User: The target is aspartyl beta-hydroxylase from Hyphomicrobiales.

Target sequence: MQCPDRLRLPLSFDADQLAADLVRLSATRWIDHFVTQNYEGSWSVIPLRAPAGARHPVKMIYADPTATDFEDTPMLAECPYFRAVLSSLACPLQAVRLMRLTPGSVIREHTDLDLSFERGSVRLHIPVITNAGVEFDLNRRRVIMEAGSCWYLRLSDPHRVANRGETDRVHLVIDAAVNDWVASLFAAAMRE

Starting nanobody, numbered sequentially along the chain: DVQLVESGGGLVQPGGSLRLSCAASGDISDILVLGWYRQAPGKQRELVATIYPKGDTEYADSVKGRFTISRDNAKNTVYLQMNSLRPEDTAVYYCNAAKYVFFDEMKTYWGQGTLVTVSS

Predicted structure:
Amino acid sequence: MQCPDRLRLPLSFDADQLAADLVRLSATRWIDHFVTQNYEGSWSVIPLRAPAGARHPVKMIYADPTATDFEDTPMLAECPYFRAVLSSLACPLQAVRLMRLTPGSVIREHTDLDLSFERGSVRLHIPVITNAGVEFDLNRRRVIMEAGSCWYLRLSDPHRVANRGETDRVHLVIDAAVNDWVASLFAAAMRE
Amino acid sequence: DVQLVESGGGLVQPGGSLRLSCAASGDISDILVLGWYRQAPGKQRELVATIYPKGDTEYADSVKGRFTISRDNAKNTVYLQMNSLRPEDTAVYYCNAAKYVFFDEMKTYWGQGTLVTVSS
Repeated sequence: MQCPDRLRLPLSFDADQLAADLVRLSATRWIDHFVTQNYEGSWSVIPLRAPAGARHPVKMIYADPTATDFEDTPMLAECPYFRAVLSSLACPLQAVRLMRLTPGSVIREHTDLDLSFERGSVRLHIPVITNAGVEFDLNRRRVIMEAGSCWYLRLSDPHRVANRGETDRVHLVIDAAVNDWVASLFAAAMRE
Repeated sequence: DVQLVESGGGLVQPGGSLRLSCAASGDISDILVLGWYRQAPGKQRELVATIYPKGDTEYADSVKGRFTISRDNAKNTVYLQMNSLRPEDTAVYYCNAAKYVFFDEMKTYWGQGTLVTVSS
């Protein structure tokens, strides 16, 4: 199965309930990205699932290629709708993070290793709050994602993100292992 | 492209002290986390202490109050001050560094180790 670099999946979530869960989280839960040369402005994360035993913010928000077990963080317990969304995915979940990009902020063009369907790990994006000034470019072509939609993006290809709007952009970002359920979901998306 | 070199190990009597050093060189601009691990004969390697970018630290329960990790960023060196040493602290001690690029790429580096023997 040859997978395109972007797929809107046949999953749809209630944008108002996503936003309500976001509001439940304290502003102090946001953790800024520590390597500041890779972005301009503010790029921050709330970890909802992290490697088992991770307690320090650095261990909770960054990928660990040696991690085999993941667990929910206390922040996910505050979010009944995010829990329902994650429960609806019949696949092994890895890291799950809220990623925030504030007005005027830019994440420089880069690739993320081994994040593709063919490599067995996928990253799914569900916009929680977004705006018309958000620029998500993958392979130098814009992807427009509305709140509550669910997208596979092949982030092993070059991508950049900018928020040219006046409000925050927040995505629920889900890393998952490919299984038969994921493969069937992708096949269905590719048919229409 | 990152080299870690440990020093300061040796033989010490119970109750004594040692200070381990780990000098980092090479492409070190993105190293965010430094730490010490140890491996006793017949056992798995275990975390001893970690120091994070803002200077906050974590310790294994078995060494809390006796060991102190510190960092000299100007020298690209991390230290482990080991006080009140016990025979069960006998191990090869390894320096470890974690380098992060974006959220999704982490590389780890290990030194060759320095032996600490605590015995009378």

Reply: Every structure and binding outcome here comes from computation, not from experiment.

User: What happens with phenylalanine in place of Tyr52 and alanine in place of Pro53, in the nanobody's CDR2?

Reply: The pair is predicted to weaken binding. Tyr52 originally lies against the target's His56, Val58 and Lys59, and Pro53 against Val58. The variant has no reliable placement, so its contacts are unknown. Losing either the hydroxyl or proline's rigidity could be responsible.

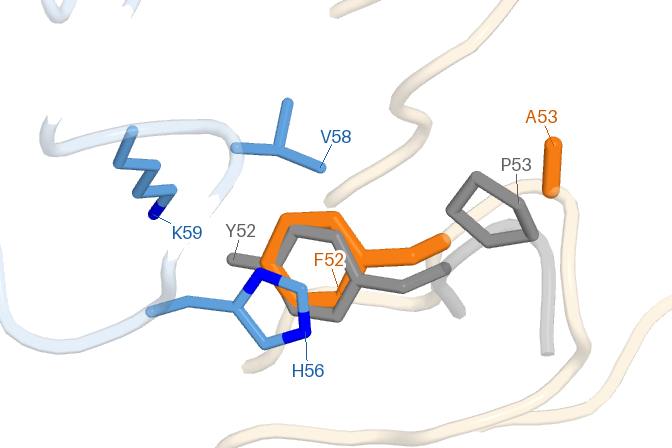
Phenylalanine in place of Tyr52 and alanine in place of Pro53 near target His56, Val58 and Lys59, with old side chains gray, new ones orange and target residues blue. Dashes in these pictures mark polar contacts in a single prediction; the discussion ignores those that don't recur across predictions.

User: What about tryptophan in place of Asp56 in CDR2, with glutamate in place of Asp104 in CDR3?

Reply: This is predicted to be severely damaging. Asp56 hydrogen-bonds to the target's His56, while Asp104 forms salt bridges with its Arg97 and Arg123. The variant cannot be positioned with confidence. Tryptophan's bulk may fit poorly, or glutamate's extra length may misplace the charge.

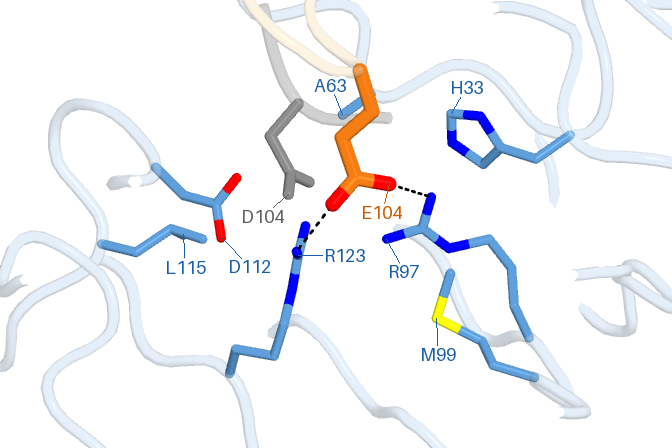
Glutamate in place of Asp104, with target residues including Arg97, Asp112 and Arg123.

User: And glutamine in place of Glu105 with arginine in place of Thr108, both in CDR3?

Reply: The modelled interface improves greatly, making this the best design so far. Glu105 rests against the target's Leu113. Gln105 also hydrogen-bonds to that residue's backbone and touches Asp112. Where Thr108 has no lasting contact, arginine forms a salt bridge with target Asp64 and meets Thr66. Both changes plausibly suit these acidic loops, though their shares cannot be separated. The pose also shifts, bringing the binder's Phe103 against target Ile107 and His110.

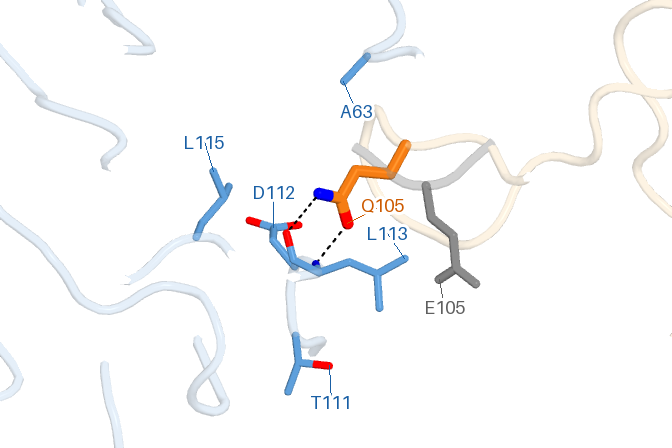
Glutamine in place of Glu105, with target residues including Asp112 and Leu113.

User: Building on that, what about asparagine in place of both Asp30 in CDR1 and Phe102 in CDR3?

Reply: This variant is expected to be a much weaker binder. The hydrogen bond from Asp30 to target Gln37 fades to a faint contact. Position 102 gives up aromatic packing against target Asn38 and His110 for a hydrogen bond to the backbone of Thr111, apparently too little compensation.

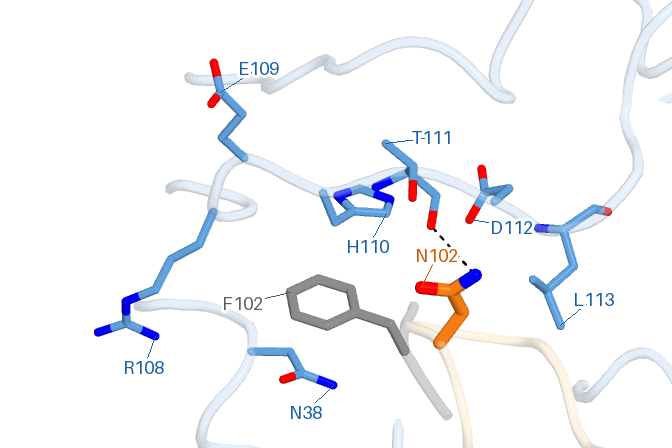
Asparagine in place of Phe102, with target residues including Asn38, His110 and Thr111.

User: What does asparagine in place of Phe102 do alone?

Reply: It is predicted to be deleterious, though less so than the pair. Asn102 touches target His110 and bonds to the Thr111 backbone, but loses the ring's contact with Asn38. The comparison suggests that both mutations cost something in this setting.

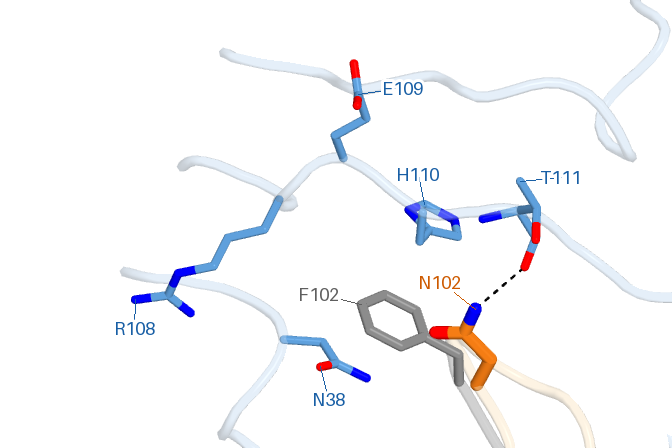
Asparagine in place of Phe102 beside target Asn38, Arg108, Glu109, His110 and Thr111.

User: How about valine in place of Thr50 and alanine in place of Tyr52, in CDR2?

Reply: The modelled interface deteriorates sharply, and no dependable binding position emerges. Thr50 only grazes the target's Lys59, whereas Tyr52 now hydrogen-bonds to it and covers His56 and Val58. Removing the ring is the likelier cause, although valine may contribute.

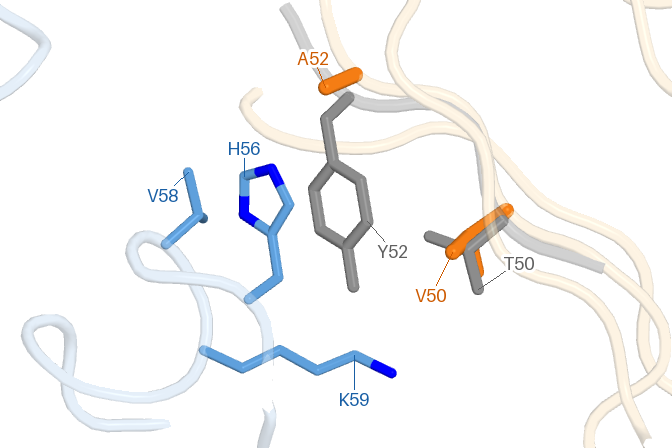
Alanine in place of Tyr52 and valine in place of Thr50, laid onto the earlier design's pose beside target His56, Val58 and Lys59.

User: And leucine in place of Met106, in CDR3?

Reply: The mutation is predicted to be neutral and is not carried forward. Leucine loses the contact with target Asp64 but keeps both the packing against Tyr62 and the backbone hydrogen bond with Ala63. That bond needs no particular side chain, which may explain the tolerance.

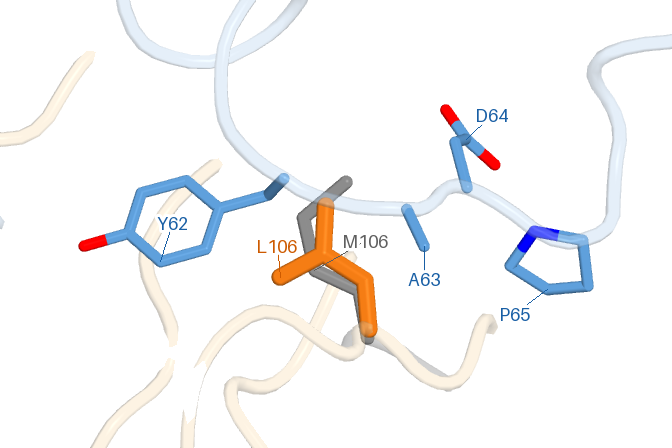
Leucine in place of Met106 beside target Tyr62, Ala63, Asp64 and Pro65.

User: What about asparagine in place of Asp30 with glutamate in place of Tyr100, in CDR3?

Reply: Together they are predicted to strengthen binding, giving a new best design so far. Position 30 trades its bond to target Gln37 for contact with Val35. Glu100 does what tyrosine does, touching target Val35 and Tyr62 and hydrogen-bonding to Asn38. Nearby, the binder's Phe102 leaves target Asn38 and His110 for Leu113, while Phe103 gains target Asn38 and Arg108. This rearrangement may explain the gain, but neither mutation can be credited alone.

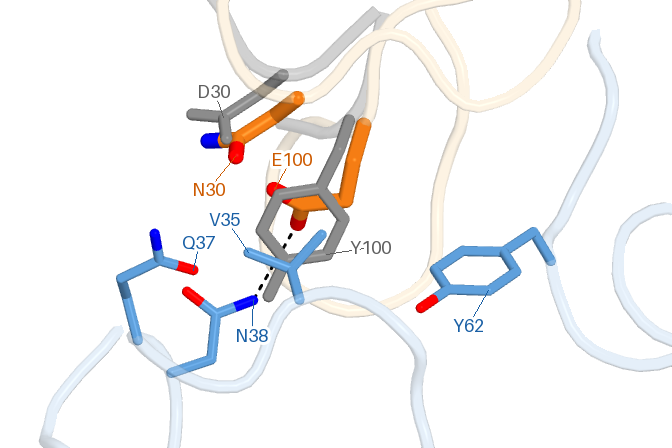
Glutamate in place of Tyr100 and asparagine in place of Asp30 beside target Val35, Gln37, Asn38 and Tyr62.

User: What does proline in place of Asp56 do?

Reply: It is predicted to weaken binding. Aspartate hydrogen-bonds to the target's His56, which proline only brushes. The likely cost is that polar link, since proline's side chain cannot supply it.

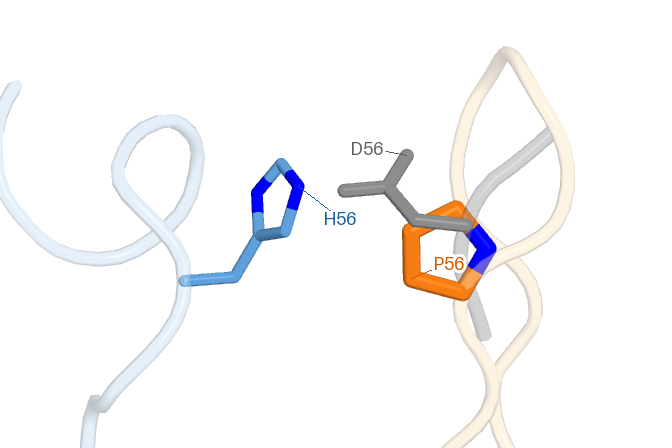
Proline in place of Asp56 beside target His56.

User: And leucine in place of Phe102?

Reply: The modelled interface deteriorates. Phenylalanine now touches only Leu113 on the target, while leucine reaches Thr111 and Asp112 too. Elsewhere, the binder's Met106 loses target Val58. The contacts do not clearly explain the decline.

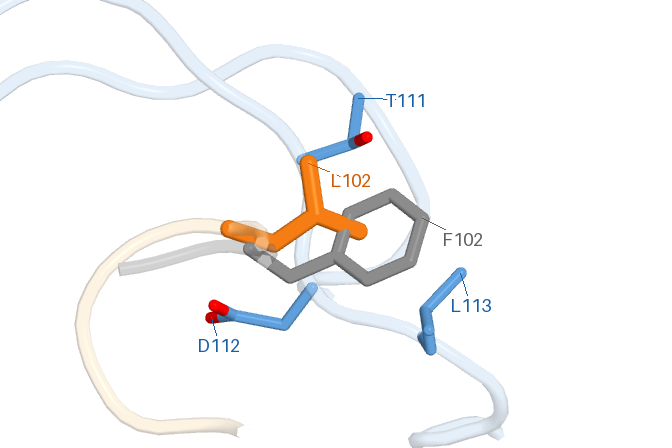
Leucine in place of Phe102 beside target Thr111, Asp112 and Leu113.

User: How about glycine in place of Asn30 with tryptophan in place of Phe103, in CDR3?

Reply: A weaker binder is expected. Glycine all but loses the contact with target Val35. Phe103 nestles among the target's Asn38, Trp43, Ile107, Arg108 and His110. Tryptophan adds hydrogen bonds to His110 and, through its backbone, His33, but loses Asn38 and Arg108. The larger ring may fit less well, or glycine may loosen CDR1.

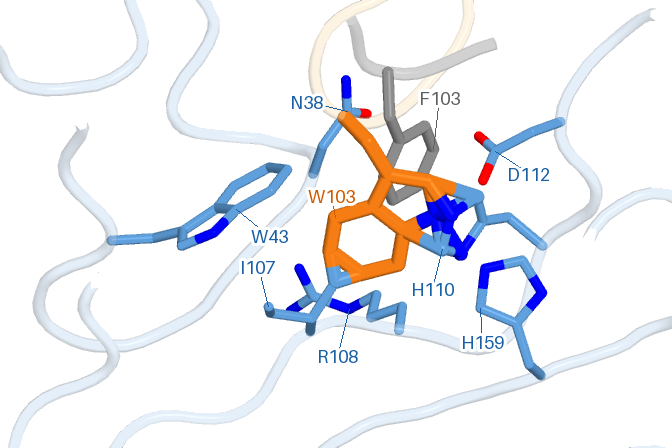
Tryptophan in place of Phe103, with target residues including Asn38, Trp43, Ile107, Arg108 and His110.

User: What does asparagine in place of Phe102 do in the current design?

Reply: Here it is predicted to be beneficial, and the variant becomes the best design so far. Asn102 lies against target Thr111 and Asp112 instead of Leu113, and the binder's Gln105 gains contact with Asp112. The reversal probably reflects context. With Asn30 and Glu100 present, the ring has already left target Asn38 and His110, so there is less to lose. A small polar side chain may also suit this loop better than leucine does.

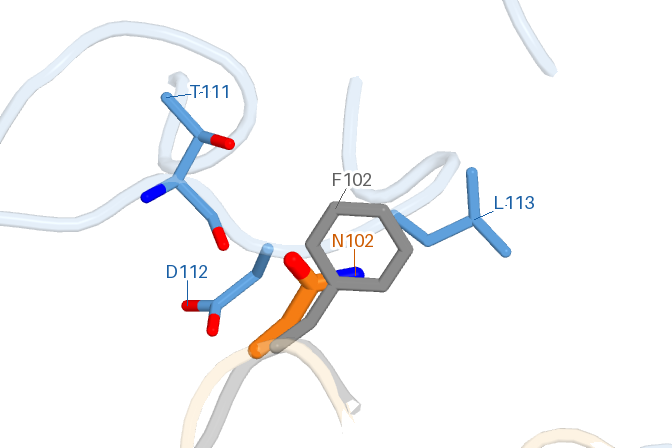
Asparagine in place of Phe102 beside target Thr111, Asp112 and Leu113.

User: What about alanine in place of Leu32 in CDR1, with serine in place of Thr50?

Reply: The combination is predicted to be damaging. Leu32 sits against the target's Val58 and Tyr62, while alanine just skims Val58. Ser50 gains a hydrogen bond to target Lys59, but Tyr52 loses its contact there. The lost hydrophobic packing plausibly outweighs the new bond.

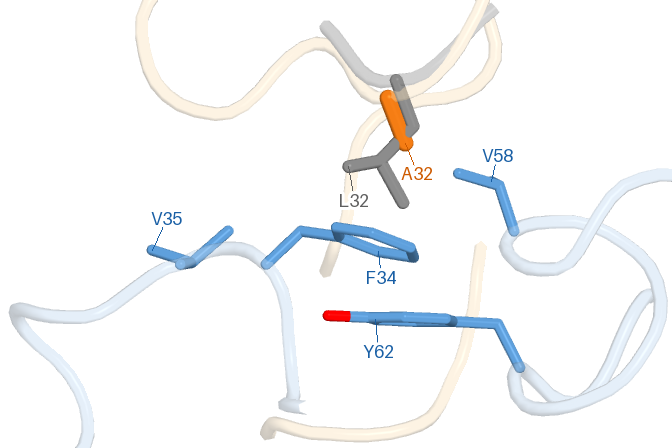
Alanine in place of Leu32 beside target Phe34, Val35, Val58 and Tyr62.

User: And leucine in place of both Asn102 and Phe103?

Reply: This is predicted to weaken binding greatly. Leu102 adds target Leu113 to its contacts, while Leu103 gains a backbone bond to His33 but loses the target's Trp43 and Arg108. Leucine at 102 is already unfavorable alone in an earlier design, and removing the aromatic ring beside Trp43 probably compounds that.

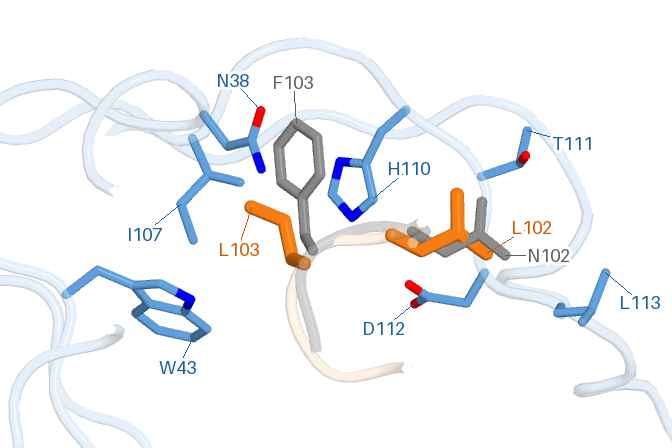
Leucine in place of Asn102 and Phe103, with target residues including Trp43, Ile107, His110 and Leu113.

User: How about leucine in place of Val33 in CDR1, with glutamate in place of Asp56?

Reply: The pair is predicted to be advantageous, so this is now the best design so far. Val33 hardly reaches target Val58, whereas leucine settles against Lys59. Glu56 preserves the hydrogen bond to target His56 and adds packing against it. The binder's Arg108 also gains target Pro65, while Met106 loses Tyr62. Extra reach may help at either mutated position.

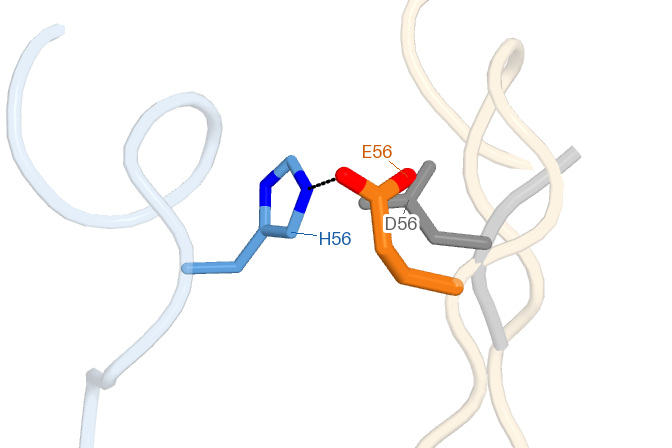
Glutamate in place of Asp56 beside target His56.

User: What about serine in place of Thr50 with histidine in place of Phe103?

Reply: The modelled interface deteriorates. Serine again bonds to target Lys59. Histidine hydrogen-bonds to the target's His110 and Arg108 backbone but loses Ile107. A polar ring may suit this partly hydrophobic pocket less well, though serine could share the blame.

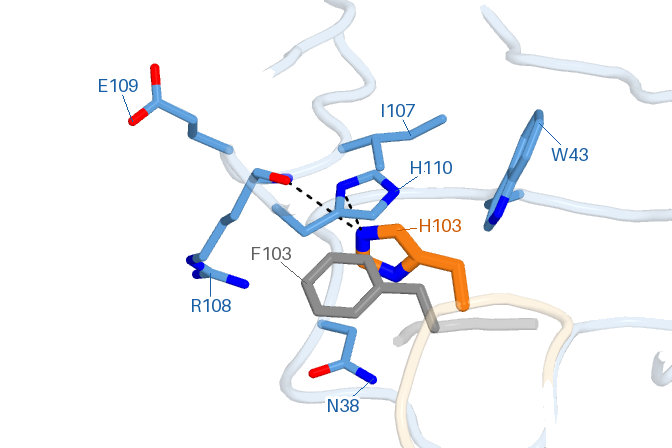
Histidine in place of Phe103, with target residues including Trp43, Ile107, Arg108 and His110.

User: And proline in place of Leu33?

Reply: That is predicted to be deleterious. Proline touches target Val58 instead of Lys59. It may be too short to replace leucine's packing, or it may distort the CDR1 backbone.

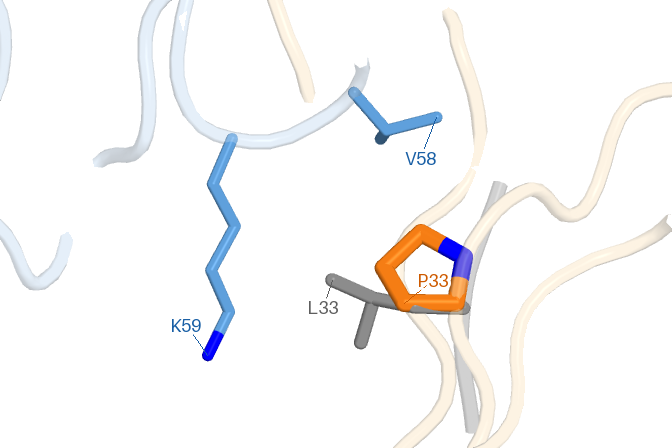
Proline in place of Leu33 beside target Val58 and Lys59.

User: Which design comes out best overall, and what does this target want from a binder?

Reply: The best carries Asn30, Leu33, Glu56, Glu100, Asn102, Gln105 and Arg108. It is expected to be a much stronger binder than the starting nanobody, and its interface is modelled with confidence.

Final sequence: DVQLVESGGGLVQPGGSLRLSCAASGDISNILLLGWYRQAPGKQRELVATIYPKGETEYADSVKGRFTISRDNAKNTVYLQMNSLRPEDTAVYYCNAAKEVNFDQMKRYWGQGTLVTVSS

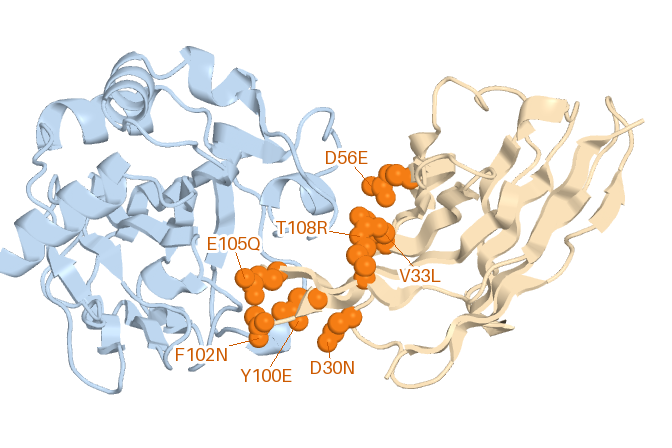
The final complex, with the target pale blue, the binder pale orange and side chains that differ from the start as orange spheres.

In CDR3, the predictions favor phenylalanine at 103, against the target's Trp43, Ile107 and His110, and aspartate at 104, paired with Arg97 and Arg123. The backbones of binder residues 104 and 106 bond to target Ala63, and 106 accepts methionine or leucine. The largest predicted gain comes from glutamine at 105 together with arginine at 108, facing target Asp112 and Asp64. Asparagine at 102 is favored only once Asn30 and Glu100 are present.

In CDR1 and CDR2, the predictions favor leucines at 32 and 33 and tyrosine at 52 around the target's Val58 and Lys59. They also favor an acidic side chain at 56 that bonds to target His56, while the unchanged Glu58 pairs with target Lys59.

They disfavor proline at 33 or 56 and leucine at 102. Variants that shrink Leu32 or replace Tyr52, Phe103 or Asp104 also fare worse, although each carries another mutation. Across these predictions, new hydrogen bonds often fail to make up for lost hydrophobic or aromatic packing.